Interviewer: The target is SH3 domain and tetratricopeptide repeat-containing protein 1-like.

Target sequence: MFDEETLYYARVYQTLGDIIFYDLKDPHDAAGYYHLALAAAMDLGNKRSQLQLCTRLATIYHNFLTDRELSLFFYQKARACAAELNVRRINISRDQQLSSASQYKANGP

Starting nanobody, numbered sequentially along the chain: QVQLVESGGSLVQPGGSLRLSCAASGRTSRIDVIGWFRQAPGKEREFVAAIIWKTGMTNYADSAKGRFTLSRDNTKNTVYLQMNSLKPDDTAVYYCAAQVPLRGLSGEEHYDYWGQGTQVTVSS

The structures here are computed rather than measured, so every effect on binding is a prediction.

The first candidate is L102F+L105R, in the binder's CDR3. What happens?

Designer: Leu102 rests against the target's His35 and Leu70. Leu105 lies on the target's Leu70 and Phe73, and its backbone hydrogen-bonds to Glu69. With both replaced, computed binding goes down sharply, and no reliable complex emerges. A rigid ring may crowd one position, or a charge may suit the nonpolar surface poorly at the other, but their effects can't be separated.

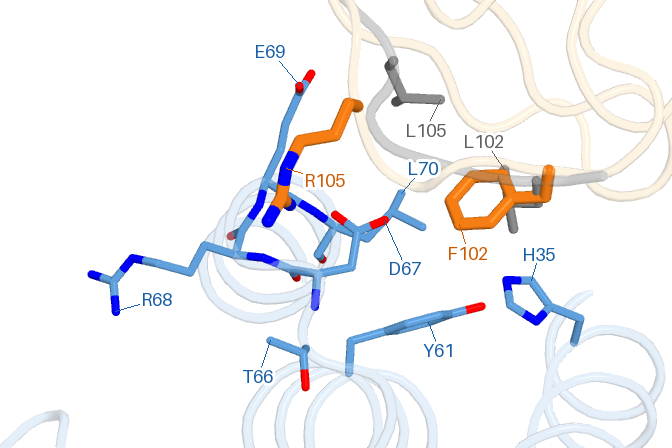
L102F+L105R overlaid on the earlier pose near His35, Glu69 and Leu70, with old side chains gray, new ones orange and target residues blue. In every panel, a dashed line is a polar contact in that particular model; a bond that most other predictions lack is treated as absent in the text.

Interviewer: What about R103I, in the same loop?

Designer: Arg103 only grazes the target's Asp67 and Leu70. The candidate is a much poorer predicted binder, with no dependable placement on the target. Even without a firm contact, a positive charge near acidic Asp67 may be useful, and isoleucine removes it.

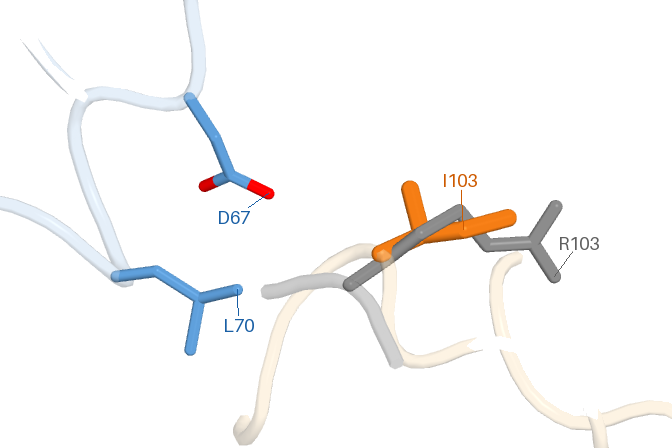
R103I overlaid on the earlier pose, beside the target's Asp67 and Leu70.

Interviewer: How does I52P fare, over in CDR2?

Designer: Ile52 leans on Phe73, an aromatic residue in a target helix. Proline is expected to hurt badly, and the binding arrangement becomes uncertain. It offers less side chain to the ring and restricts the backbone, so both the contact and the shape of CDR2 may suffer.

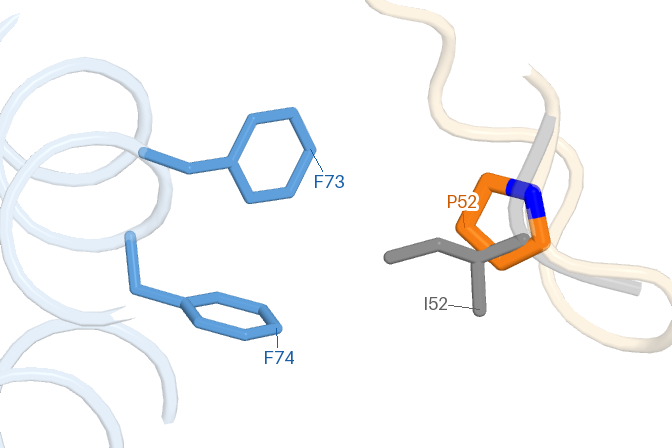
I52P superimposed on the earlier pose, with the target's Phe73 and Phe74.

Interviewer: Does S106K, which puts a positive charge in CDR3, change anything?

Designer: Ser106 hydrogen-bonds to the target's Glu69 through both its backbone and its side chain. Predicted binding is far weaker with lysine, and the complex is poorly defined. Opposite charges can attract, but a long lysine probably cannot reproduce the close geometry of serine's hydroxyl.

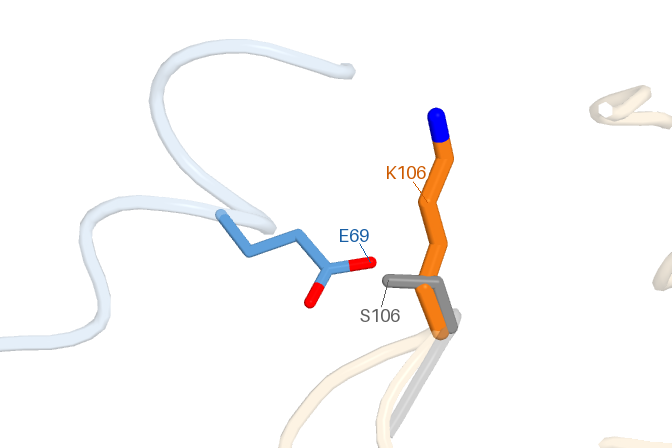
S106K overlaid on the earlier pose, next to the target's Glu69.

Interviewer: And its neighbor, with G107I?

Designer: Gly107 just brushes the target's Glu69. This candidate underperforms heavily in silico and finds no convincing pose. So faint a contact doesn't explain that. Glycine may permit a bend in the loop that a branched residue resists.

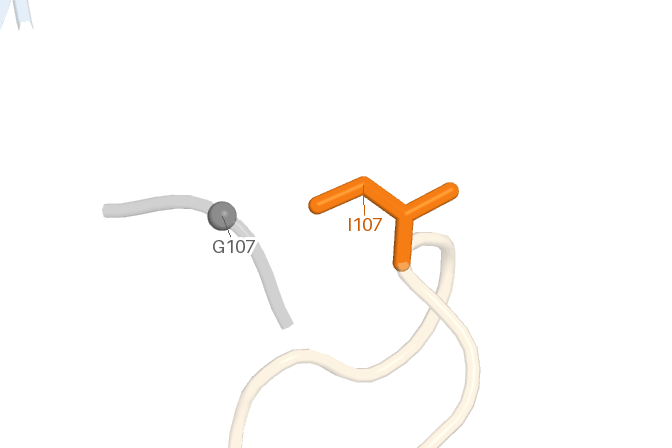
G107I overlaid on the earlier pose, with no target residue near enough to be drawn.

Interviewer: What does L105A do?

Designer: Leu105 covers the target's Leu70 and Phe73 while its backbone bonds to Glu69. Computed binding goes down a long way, leaving no trustworthy pose. Alanine can still form backbone hydrogen bonds, so the likely loss is the nonpolar bulk that reaches the target helix.

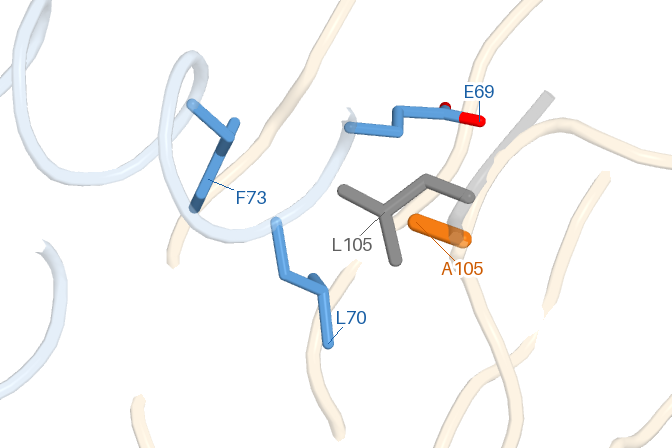
L105A superimposed on the earlier pose, facing the target's Glu69, Leu70 and Phe73.

Interviewer: Next is R103K+L105M, replacing the arginine near the target's Asp67 and Leu70 and the leucine that meets Glu69, Leu70 and Phe73. How does it compare?

Designer: It outperforms the starting design in silico and becomes the best design so far. Lys103 skims the same residues as arginine. Met105 keeps the backbone bond to Glu69 and the contact with Phe73, but leaves Leu70. Preserving the positive charge and the nonpolar bulk plausibly makes the pair acceptable. The contacts don't explain the gain, though, and neither substitution can take the credit alone.

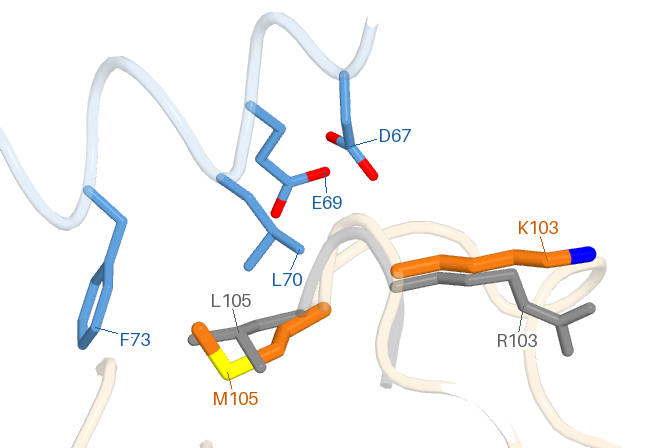
R103K+L105M beside the target's Asp67, Glu69, Leu70 and Phe73.

Interviewer: With those carried forward, what comes of K54I in CDR2?

Designer: Lys54 lies against Leu36, on the target helix that also carries His35. Isoleucine makes a far poorer predicted binder, with no settled position on the target. It might seem a natural partner for leucine, but lysine has a nonpolar stem too. Its reach, flexibility or charged tip may be what the binder needs.

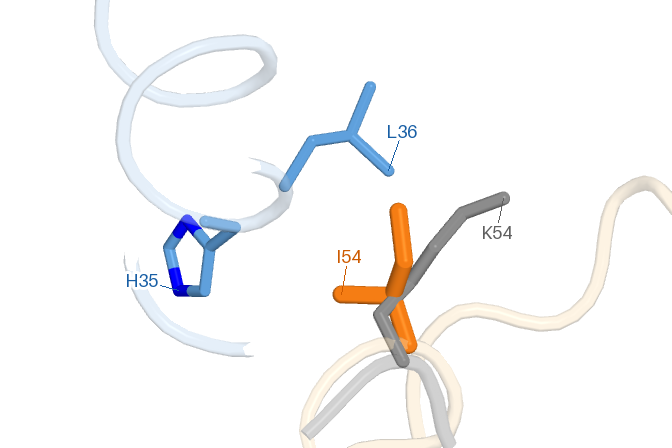
K54I overlaid on the earlier pose, near the target's His35 and Leu36.

Interviewer: What about T55K+G104K, which changes CDR2 and CDR3 together?

Designer: Thr55 nestles against the target's Leu38 and Ala39, and the backbone of Gly104 hydrogen-bonds to Asp67 in a target loop. The pair is expected to hurt greatly, and no credible complex forms. Lysine may be too large for the threonine's nonpolar niche, or it may disturb the turn at the glycine. Either could be enough.

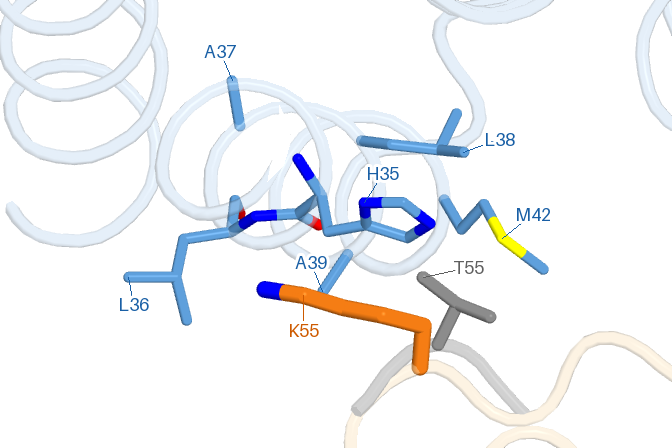
The T55K substitution overlaid on the earlier pose, among the target's Leu38, Ala39 and Met42.

Interviewer: D32K reverses a charge in CDR1. What follows?

Designer: The binder's Asp32 has no consistent contact with the target. With lysine, predicted binding is much weaker, even though Lys32 forms a salt bridge to the target's Asp43. The contacts don't account for the drop. Aspartate may help organize the binder's own loops, and a new salt bridge evidently need not improve the whole interface.

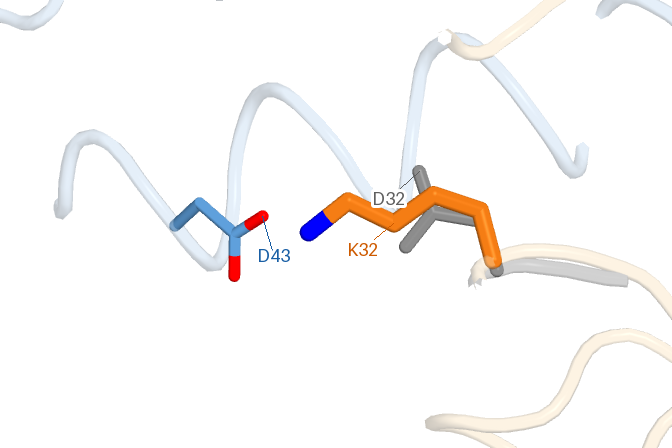
D32K and the target's Asp43, with the old binder superimposed on the new pose.

Interviewer: How does L102I turn out?

Designer: Leu102 touches the target's His35 and Leu70. Computed binding goes up with isoleucine, so this is now the best design so far. Ile102 stays on Leu70 and gives up His35. The residues are equal in size, but isoleucine branches nearer the backbone, which may steady the loop or fit Leu70 more neatly. The gain comes without any new partner at this position.

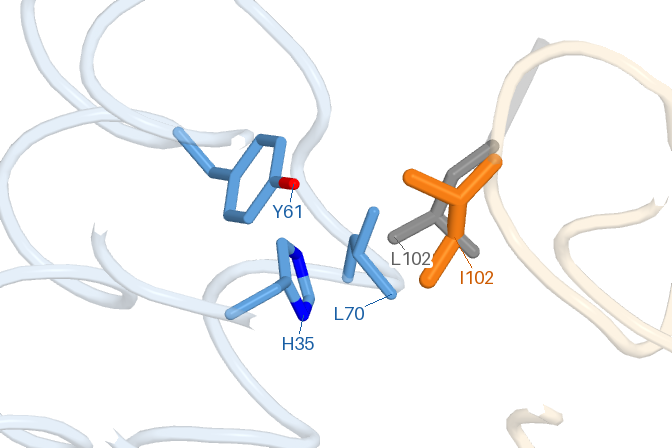
L102I among the target's His35, Tyr61 and Leu70.

Interviewer: Building on that, what does N59R+S106A give?

Designer: Asn59 in CDR2 sits against the target's Phe73, and Ser106 supplies hydrogen bonds to Glu69. The candidate underperforms by a wide margin in silico, and its placement is unreliable. Alanine lacks the hydroxyl, as lysine did, which fits a need for serine's side-chain bond. But arginine could also crowd Phe73, so the cause remains open.

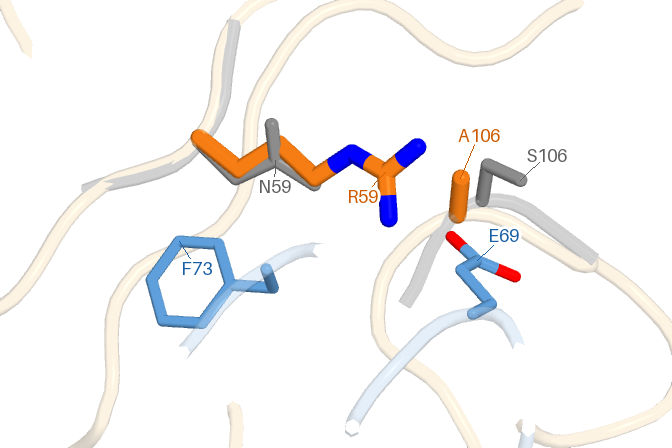
N59R+S106A overlaid on the earlier pose, with the target's Glu69 and Phe73.

Interviewer: M105L restores the original leucine. What is the effect?

Designer: Met105 contacts the target's Phe73 and bonds to Glu69 through its backbone. Predicted binding is essentially unchanged, and the best design so far keeps methionine. Leu105 retains those interactions and regains Leu70, to no evident benefit. Either sizable nonpolar residue seems to serve. That hints that Lys103 contributed to the earlier gain, although position 102 has changed since then.

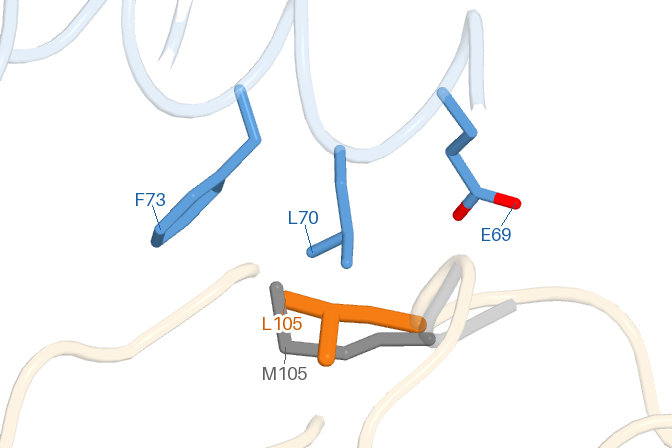
M105L facing the target's Glu69, Leu70 and Phe73.

Interviewer: And I52L, another exchange between isomers?

Designer: Ile52 is one of the CDR2 residues on the target's Phe73. Leucine is a much poorer predicted binder. It contacts the target's His35 instead of Phe73. Taken with the proline result, this suggests that being nonpolar is not enough here, and that isoleucine's particular shape holds CDR2 against the ring.

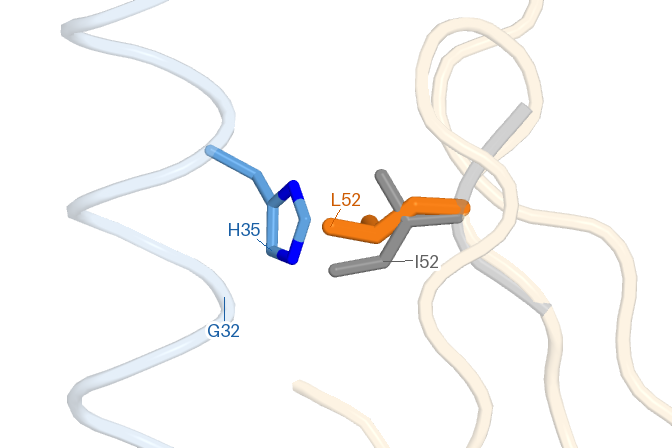
I52L near the target's Gly32 and His35, with the old binder superimposed on the new pose.

Interviewer: K54I comes up again, now with Ile102 present. What happens in this setting?

Designer: Lys54 still rests on the target's Leu36, and replacing it sends computed binding down steeply. The binder shifts on the target, leaving Ile54 off Leu36 and only glancing against Leu38. Lysine may help hold the binder in register along this helix.

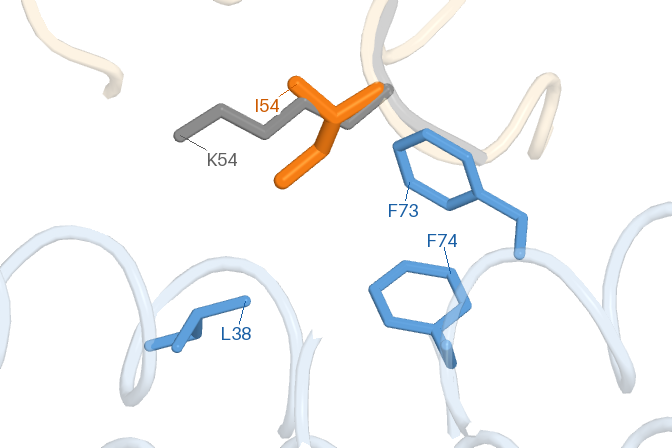
K54I with the target's Leu38, Phe73 and Phe74, the old binder being overlaid on the new pose.

Interviewer: What if they are combined as I52L+K54I?

Designer: That replaces the residues lying on the target's Phe73 and Leu36 at once. Predicted binding is far weaker, and no pose can be trusted. Each substitution is unfavorable alone, and there is no sign that one compensates for the other.

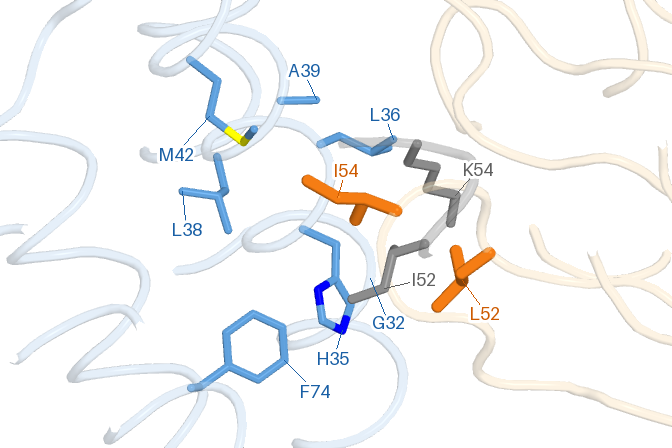
I52L+K54I with target residues including His35, Leu36, Leu38 and Phe74.

Interviewer: Back in CDR3, how does P101E+I102L do?

Designer: Pro101 makes no lasting contact with the target, while Ile102 touches Leu70. The candidate underperforms severely in silico. Glu101 gains a hydrogen bond to the target's His28, and Leu102 meets His35 as well as Leu70. Elsewhere, the binder's Thr55 loses a contact it has in the best design so far, with the target's Met42. The return to leucine undoes an earlier gain, and removing proline may loosen the loop, but the share of each is unclear.

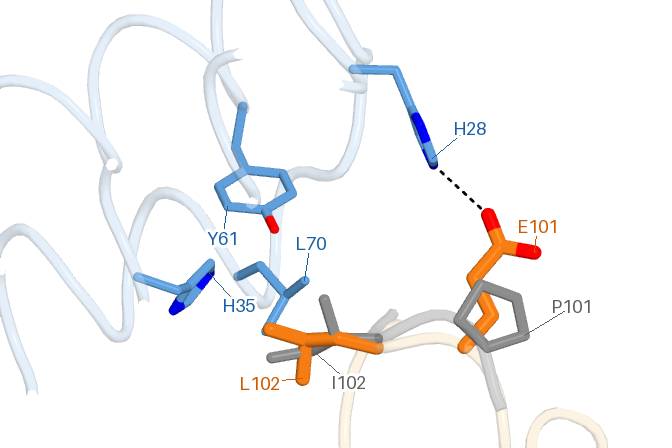
P101E+I102L among the target's His28, His35, Tyr61 and Leu70.

Interviewer: What is the outcome for K54I+M105L?

Designer: Lys54 starts on the target's Leu36, and Met105 on Phe73 with its backbone bonded to Glu69. Together the substitutions are expected to hurt a great deal. Ile54 now reaches His35 and Leu36, and Leu105 adds Leu70, but the binder's Gly104 loses its backbone bond to Asp67. Since M105L alone is neutral and K54I alone is damaging, K54I is the likely cause, even with its Leu36 contact preserved.

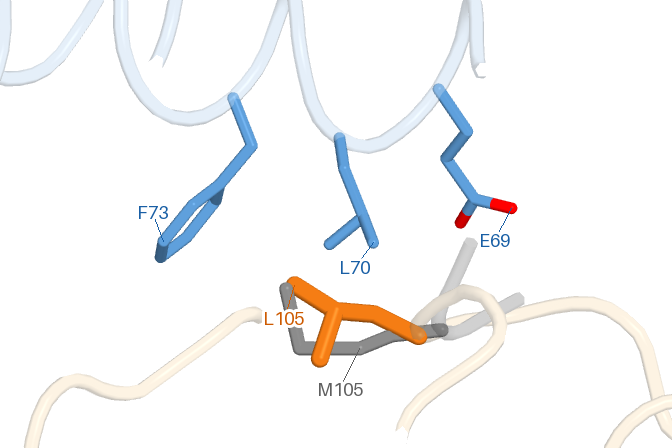
The M105L substitution beside the target's Glu69, Leu70 and Phe73.

Interviewer: And I52T+M57L, both in CDR2?

Designer: Ile52 meets the target's Phe73, while Met57 spans two target helices, touching Leu38 and Met42 on one and Phe73 and Lys77 on the other. Computed binding goes down drastically, with no well-defined complex. Threonine keeps isoleucine's branching but is smaller and more polar, and leucine lacks methionine's flexible reach. Position 52 is already sensitive, so this doesn't establish that Met57 is irreplaceable.

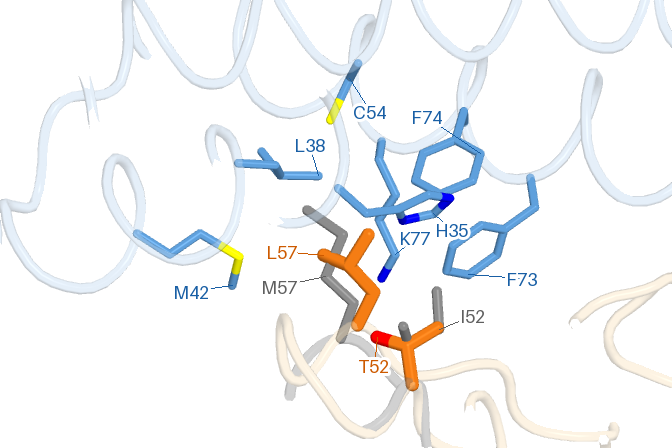
I52T+M57L overlaid on the earlier pose, near the target's Leu38, Met42, Phe73 and Lys77.

Interviewer: Which design is best overall?

Designer: The one carrying L102I+R103K+L105M. It is a far better predicted binder than the starting nanobody, and its interface is modelled with confidence.

Final sequence: QVQLVESGGSLVQPGGSLRLSCAASGRTSRIDVIGWFRQAPGKEREFVAAIIWKTGMTNYADSAKGRFTLSRDNTKNTVYLQMNSLKPDDTAVYYCAAQVPIKGMSGEEHYDYWGQGTQVTVSS

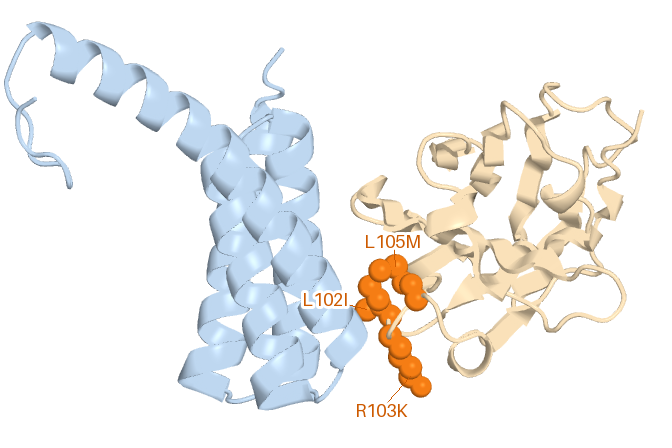
The whole final complex, with the target pale blue, the binder pale orange and the side chains that differ from the start as orange spheres.

Interviewer: So what does this target want from a binder?

Designer: The predictions favor a close, largely nonpolar fit across two helices, edged with hydrogen bonds. In CDR2, that means isoleucine at 52 against the target's Phe73 and lysine at 54 along Leu36. The favored design also keeps compact Thr55 on Leu38, Ala39 and Met42, flexible Met57 between the helices, the Thr58 backbone bonded to Lys77, and Asn59 on Phe73, though none of these is tested alone.

In CDR3, they favor isoleucine at 102 on the target's Leu70, a positive residue at 103 near Asp67, and methionine or leucine at 105 on Phe73. The backbone at Gly104 bonds to Asp67 and the backbone at 105 and 106 to Glu69, which also takes serine's hydroxyl. Glycine appears worth keeping at 107.

The predictions argue against shrinking position 105, putting isoleucine at 54 or 103, and assuming that leucine can stand in for isoleucine. They also discourage adding charges just to meet the target's acidic residues, as with lysine at 32 or 106. What they favor is refining side-chain shape while preserving the chemistry already at the interface.